Client: The target is a putative Fis-like DNA-binding protein from Gammaproteobacteria.

Target sequence: MESRAIAAQSDRSGSAQPSESESAGVGPIQACVRETLVDYFARLNGYECLDLYRMVLEEVELPLLQVVMAESGGNQSKAARMLGINRGTLRKKLRQYGLED

Starting nanobody sequence: QVQLVESGGALVQPGGSLRLSCAASGFNVGVYVMRWYRQAPGKEREWVAGITALSGTISYEDSVEGRFTISRDDARNTVYLQMNSLKPEDTAVYYCAAGLGFSFIPEPQYWGQGTQVTVSS

Predicted starting complex, target first:
Amino acid sequence: MESRAIAAQSDRSGSAQPSESESAGVGPIQACVRETLVDYFARLNGYECLDLYRMVLEEVELPLLQVVMAESGGNQSKAARMLGINRGTLRKKLRQYGLED
Amino acid sequence: QVQLVESGGALVQPGGSLRLSCAASGFNVGVYVMRWYRQAPGKEREWVAGITALSGTISYEDSVEGRFTISRDDARNTVYLQMNSLKPEDTAVYYCAAGLGFSFIPEPQYWGQGTQVTVSS
Repeated sequence: MESRAIAAQSDRSGSAQPSESESAGVGPIQACVRETLVDYFARLNGYECLDLYRMVLEEVELPLLQVVMAESGGNQSKAARMLGINRGTLRKKLRQYGLED
Repeated sequence: QVQLVESGGALVQPGGSLRLSCAASGFNVGVYVMRWYRQAPGKEREWVAGITALSGTISYEDSVEGRFTISRDDARNTVYLQMNSLKPEDTAVYYCAAGLGFSFIPEPQYWGQGTQVTVSS
């Protein structure tokens, strides 16, 4: 159970107040990604930045799959349609994240 | 070069306290997922506590929650494990580990050499 830290998984939804990015037409997901990465680079302190593309995608893709699978009642065909991807592709992603039905 | 060095392990009586330190070099502890693991003699290595990058979301293994506290000092580039109310079953080599990611899903990529904690009367 070395890498599983499930108990502290919490959702962070948009704030009650619009951000400066939102007043410029930027939605909450884009604003969150931007703010997180600005903080990340501010803390990187000159050290090497590695694997950032995968790191960011995992943070977005995992909750996307979780919420859509819950909304579809576990129906992969319905979830795939909601996501706009093939069912085969969806099944592969679910396996990747350990969300197999 | 990424390096993690644990210290603070000692012999302590049941009910005692210890503070372990994990000094990091080659990266900033604030942008990695930092974890403590332990391995008792003859047993598999097990996760104890972790703190995520940036926001610092903290999680604990059930048997240590309420007794152990993980913390991170970005200025000293160090992670700590404060261990209170120690029990003989906490006897183990304690390892610091670091991984790339924002959450606890990715496995650790870097490990320290460990520090021995012995709880015995």

Consultant: Every structure and binding outcome here is a computed prediction, with nothing measured.

Client: The first trial is Phe102Tyr in the binder's CDR3, numbering each chain sequentially. What happens?

Consultant: Predicted binding is weaker. Phe102 rests against the target's Thr36, Tyr40, Leu52, Met55 and Glu59, whereas the tyrosine variant has no reliable pose. The added hydroxyl may be hard to accommodate on this largely nonpolar helical surface.

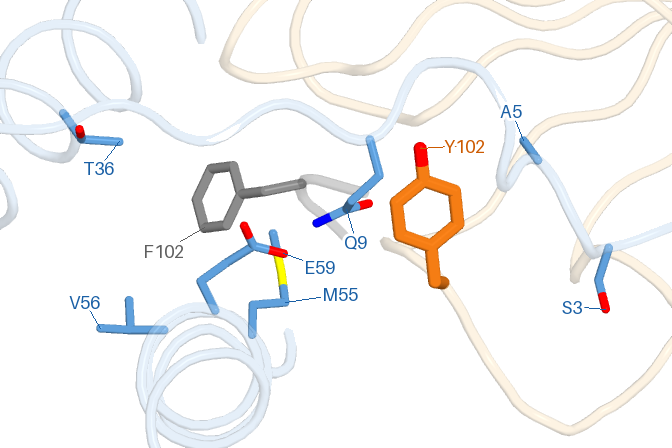
Phe102Tyr overlaid on the earlier pose near target Thr36, Met55 and Glu59, with the old side chain gray, the new one orange and target residues blue. Here and below, any dashes link polar atoms that lie close in one sampled model; only those that persist from model to model count as bonds in the text.

Client: What about Val31Trp + Ser59Trp, in CDR1 and CDR2?

Consultant: The pair ranks worse. Val31 sits against the target's Tyr40, Arg43 and Leu44, while binder Ser59 has no steady contact. The variant cannot be placed confidently. Tryptophan may be too bulky for the valine's site, but neither substitution is tested alone.

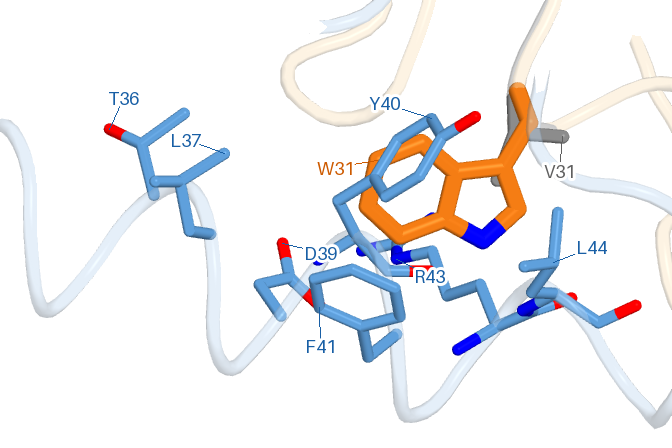
Val31Trp overlaid on the earlier pose near target Tyr40, Arg43 and Leu44.

Client: And Arg35Asn + Phe102Lys, in CDR1 and CDR3?

Consultant: That is a predicted loss, with an uncertain pose. Binder Arg35 makes no lasting target contact, so the likelier cause is replacing the well-packed Phe102 ring with a flexible, charged chain.

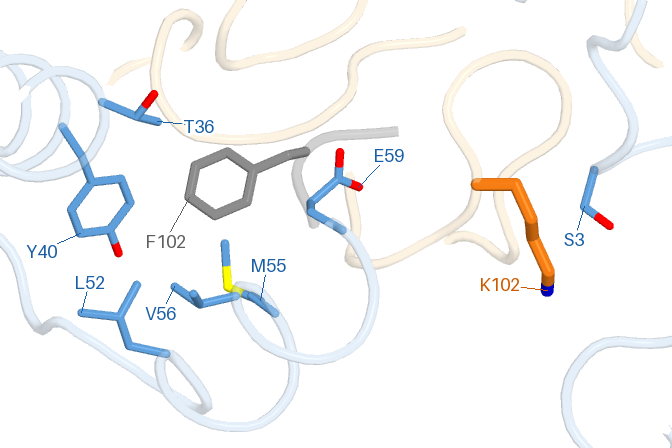
Phe102Lys overlaid on the earlier pose near target Tyr40, Leu52 and Met55.

Client: How does Asn28Pro in CDR1 fare?

Consultant: Predicted binding is much stronger, and this becomes the parent sequence. Asn28 hydrogen-bonds to the backbone of target Arg43 and leans on Tyr47. Proline gives up that bond but packs against both Leu44 and Tyr47. Its compact ring probably suits these hydrophobic neighbors and may stiffen the loop. Elsewhere, binder Phe102 gains target Val56, and binder Leu100 trades packing on target Leu50 for a backbone hydrogen bond to Arg54.

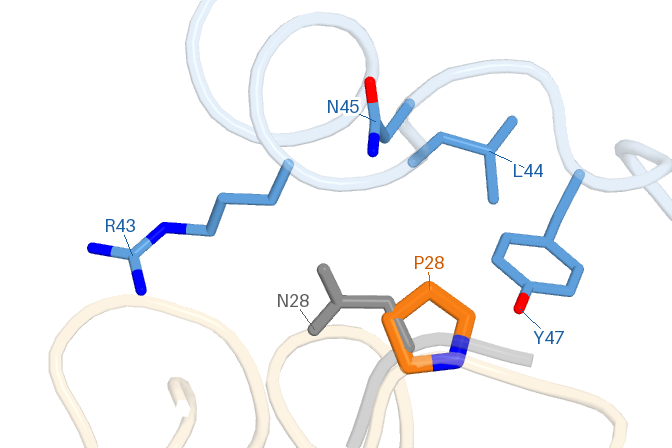
Asn28Pro beside target Arg43, Leu44 and Tyr47.

Client: What does Gly101Lys + Ser103His do in CDR3?

Consultant: It is predicted to impair binding severely. In the parent sequence, Gly101 grazes target Met55 and Ser103 hydrogen-bonds to target Glu59. No dependable pose emerges for the variant; either larger side chain might crowd the loop against the helix.

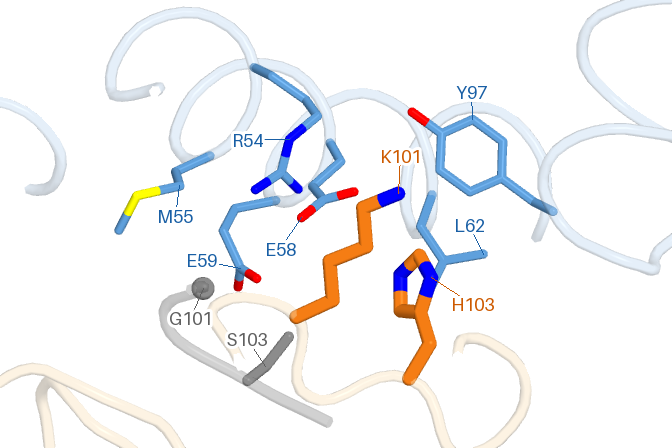
Gly101Lys + Ser103His overlaid on the earlier pose near target Met55, Glu58 and Glu59.

Client: And Phe102Asn + Ile105Val, in the same loop?

Consultant: This ranks far worse. Asn102 contacts only target Glu58, giving up the ring's broad footprint, and Val105 loses the isoleucine's packing on target Glu58 and Leu62. The binder shifts, breaking the salt bridge from its framework Asp74 to target Arg43. New hydrogen bonds to the target's Tyr40, Arg43 and Glu59 apparently cannot compensate.

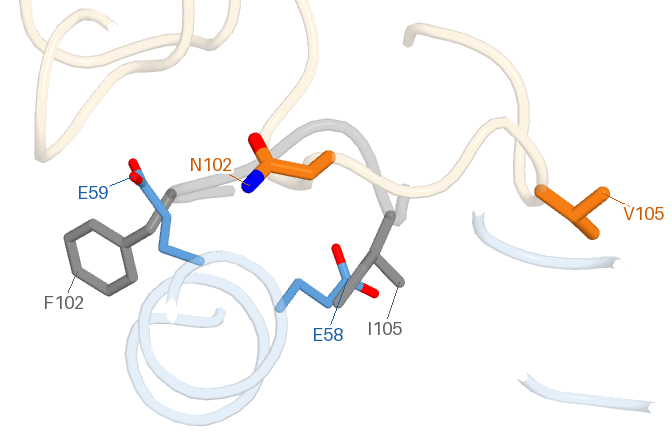
Phe102Asn + Ile105Val near target Glu58 and Glu59, with the old binder overlaid on the new pose.

Client: What comes of Gly30Ala + Ile58Thr, in CDR1 and CDR2?

Consultant: It is a predicted gain, and both substitutions enter the parent sequence. Ala30 packs against target Arg43, which glycine only brushes, and binder Leu100 regains target Leu50. Binder position 58 has no steady contact either way. The added methyl at 30 is a plausible cause, though the pair is not separated.

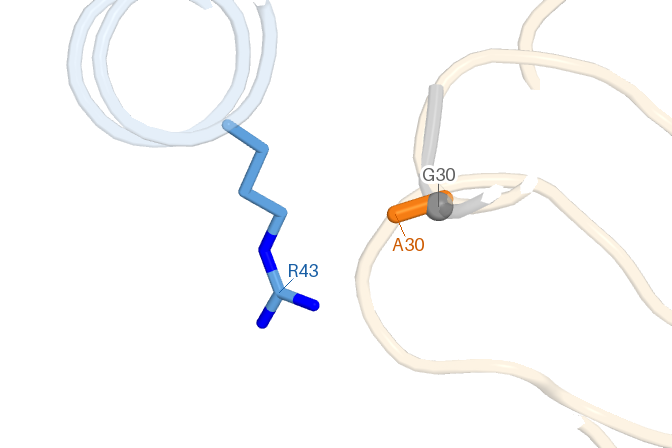
Gly30Ala beside target Arg43.

Client: How about Gly26Ala + Gly101Arg + Ser103Gly, across CDR1 and CDR3?

Consultant: This is expected to be a weaker binder. Position 26 still only skims target Tyr47. Arg101 forms salt bridges with target Asp51 and Glu58 but approaches the positive Arg54, while Gly103 loses the serine's hydrogen bonding to target Glu59. The pose shifts, and binder Leu100 loses its hold on target Leu50 and Arg54. These costs seem to outweigh the new bridges.

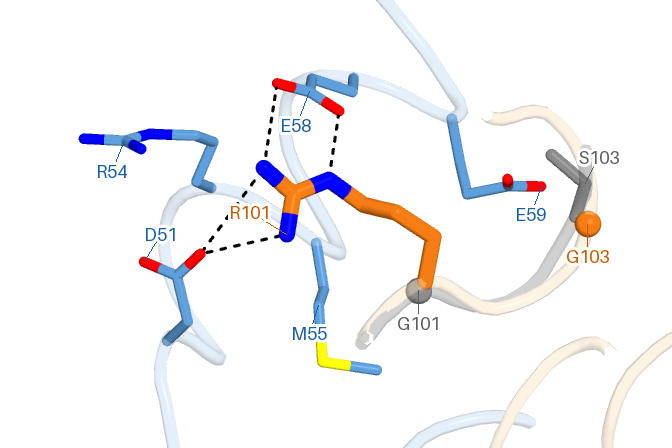
Gly101Arg + Ser103Gly with target Asp51, Arg54, Glu58 and Glu59.

Client: What happens with Leu100Glu in CDR3?

Consultant: Predicted binding weakens. The leucine's packing on target Leu50 and its backbone hydrogen bond to Arg54 disappear, and the glutamate lies near target Asp51. Lost packing and repulsion between the acids probably both contribute.

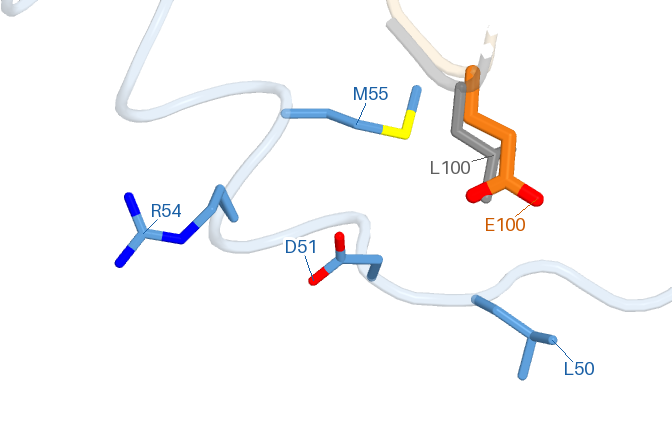
Leu100Glu with target Leu50, Asp51 and Arg54.

Client: And Gly101Ala + Ser103Leu, also in CDR3?

Consultant: That brings a large predicted loss and no trustworthy pose. Leucine cannot reproduce the serine's side-chain hydrogen bond to target Glu59, and alanine may restrict the loop beside target Met55. Either could be responsible.

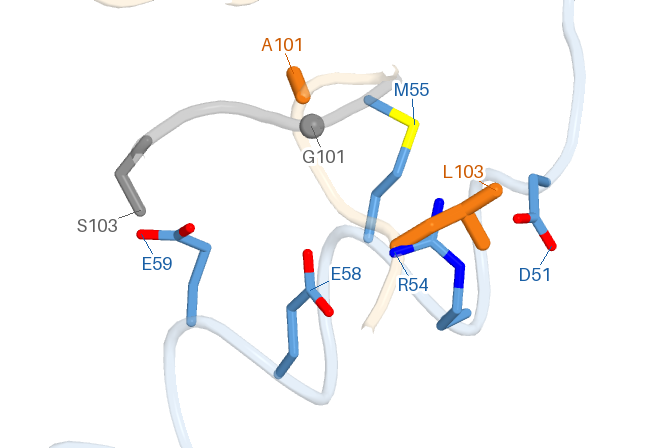
Gly101Ala + Ser103Leu overlaid on the earlier pose near target Met55 and Glu59.

Client: What does Pro28Phe do in CDR1?

Consultant: It ranks far worse. Proline fits against target Leu44 and Tyr47, while the phenylalanine variant's placement is uncertain. Hydrophobicity alone appears insufficient here; proline's size or backbone constraint may matter.

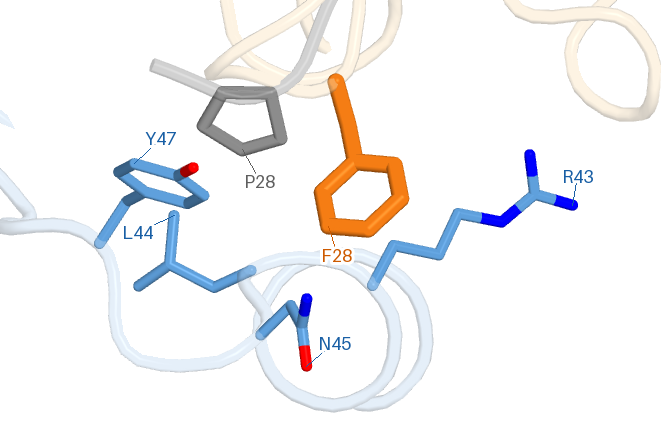
Pro28Phe near target Leu44 and Tyr47.

Client: What about Ser103Ile by itself, in CDR3?

Consultant: Predicted binding is much weaker. Ser103 hydrogen-bonds to target Glu59 through both backbone and side chain, and the variant has no convincing pose. This single substitution suggests that the site needs the hydroxyl, a small side chain, or both.

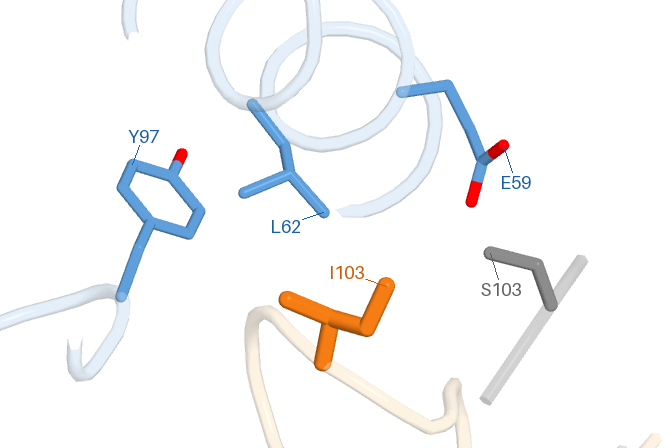
Ser103Ile overlaid on the earlier pose near target Glu59, Leu62 and Tyr97.

Client: How does Ala30Ser + Ile105Asn + Pro106Arg fare, across CDR1 and CDR3?

Consultant: It is predicted to improve binding, and all three join the parent sequence. Ser30 keeps the packing on target Arg43 and adds a hydrogen bond. Asn105 only grazes target Glu58, Glu59 and Leu62, where isoleucine packs. Pro106 hardly reaches the target, but Arg106 forms salt bridges with its Asp51 and Glu58, despite the nearby Arg54.

Those bridges may outweigh the losses, which include binder Phe102's contact with target Thr36 and the backbone hydrogen bonds from binder Leu54 and Leu100 to target Arg43 and Arg54, respectively.

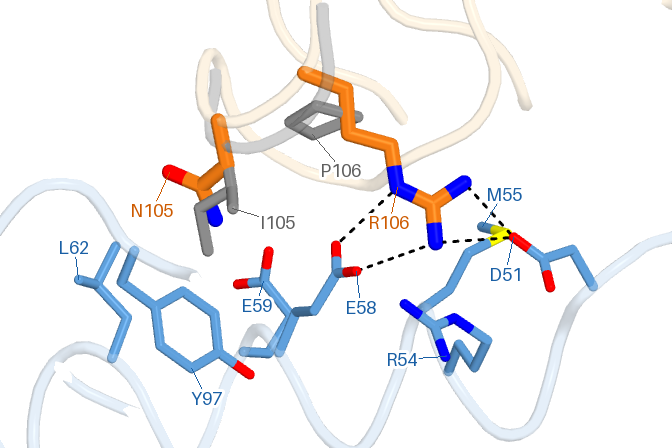
Ile105Asn + Pro106Arg with target Asp51, Arg54, Glu58 and Leu62.

Client: And Val31Glu in CDR1?

Consultant: The predicted loss is large. Valine nestles against target Tyr40, Arg43 and Leu44, and the glutamate variant cannot be positioned reliably. Although an arginine is close, burying a charge among these residues is probably costly.

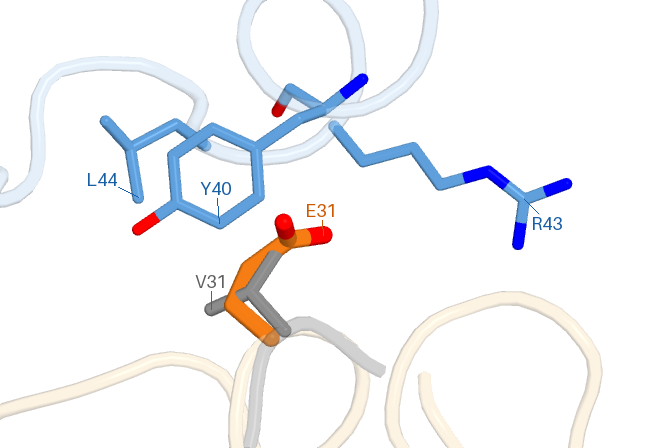
Val31Glu near target Tyr40, Arg43 and Leu44.

Client: What about Pro28Ser + Leu54Tyr + Asn105Ser, one in each CDR?

Consultant: This is expected to be a much weaker binder, and its pose is unresolved. It removes the proline lying against target Leu44 and Tyr47 and enlarges the residue on target Tyr40. Either seems a likelier cause than changing the lightly engaged Asn105, but their effects cannot be separated.

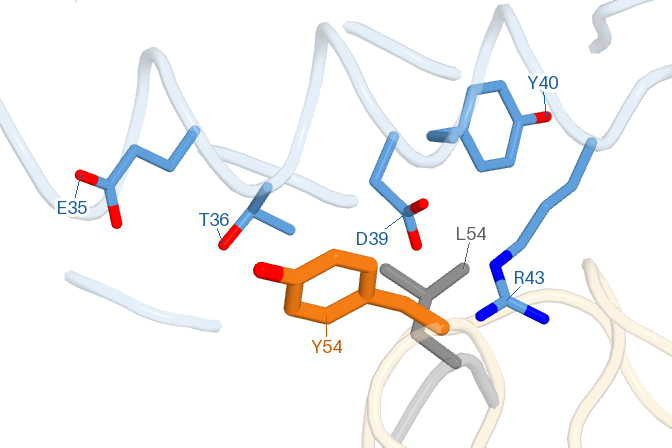
Leu54Tyr near target Asp39, Tyr40 and Arg43.

Client: What happens with Ser30Ala in CDR1?

Consultant: Predicted binding is about the same, so the parent sequence keeps serine. Alanine loses the hydrogen bond to target Arg43 but still packs there, while binder Leu54 and Leu100 pick up target Asp39 and Met55, respectively. That bond seems dispensable, which points to Ile105Asn + Pro106Arg as the source of the earlier predicted gain.

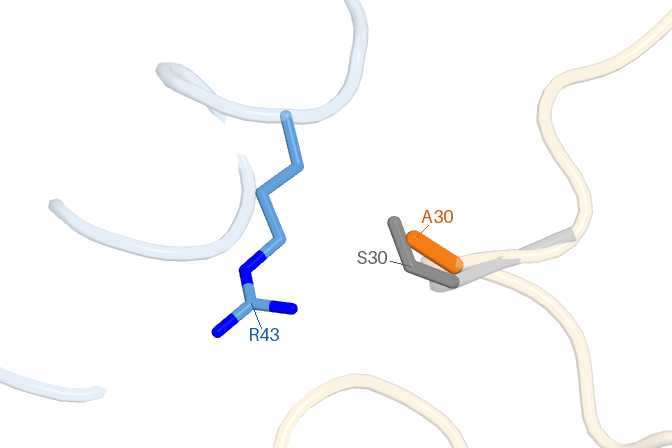
Ser30Ala beside target Arg43.

Client: And Leu54Glu in CDR2?

Consultant: It ranks far worse. The leucine's packing on target Tyr40 gives way to a negative charge near target Asp39, and binder Ser30 stops packing on target Arg43. Repulsion and lost packing probably dominate, even though CDR3 gains contacts with target Thr36 and Leu62.

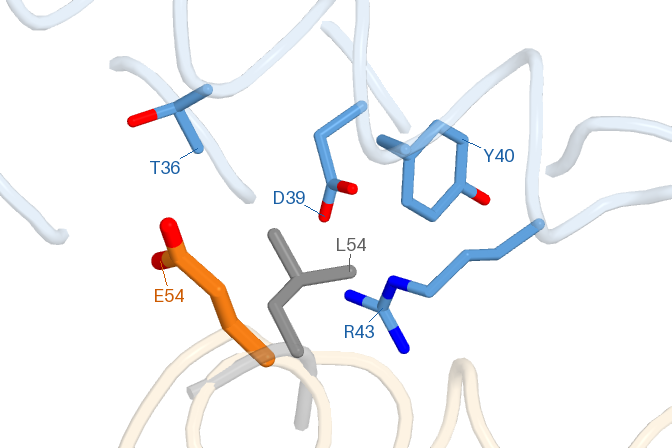
Leu54Glu with target Asp39, Tyr40 and Arg43.

Client: Which design ranks best overall?

Consultant: The one carrying Asn28Pro + Gly30Ser + Ile58Thr + Ile105Asn + Pro106Arg. Its predicted binding is much stronger than the starting nanobody's, and its interface is modeled with confidence.

Final sequence: QVQLVESGGALVQPGGSLRLSCAASGFPVSVYVMRWYRQAPGKEREWVAGITALSGTTSYEDSVEGRFTISRDDARNTVYLQMNSLKPEDTAVYYCAAGLGFSFNREPQYWGQGTQVTVSS

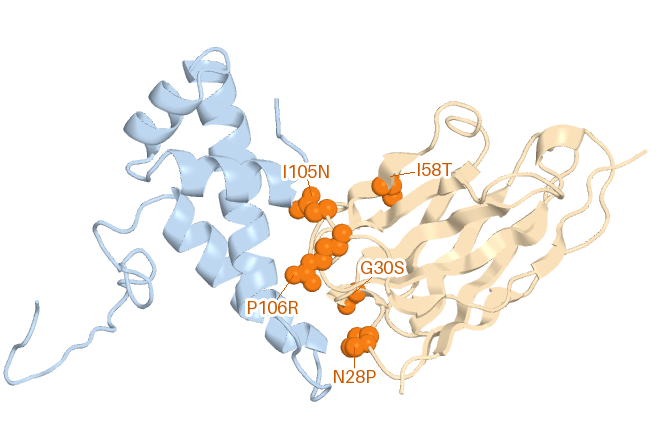
The final complex, with the target pale blue, the binder pale orange and side chains that differ from the start as orange spheres.

Client: So what does this target want from a binder?

Consultant: The predictions favor closely fitted nonpolar side chains: Pro28 against target Leu44 and Tyr47, Val31 and Leu54 around target Tyr40, Leu100 on target Leu50, and Phe102 across target Tyr40, Met55, Val56 and Glu59. At binder position 30, alanine and serine serve about equally beside target Arg43.

Polar contacts complete the favored interface. A small Ser103 hydrogen-bonds to target Glu59, Asp74 pairs with target Arg43, and Arg106 reaches target Asp51 and Glu58, although neither charged binder residue is tested alone.

The predictions argue against acidic residues at binder positions 31, 54 and 100, bulky ones at 28 and 103, and more polar replacements for Phe102. New salt bridges or hydrogen bonds appear to help little when they come with a shifted pose and lost packing.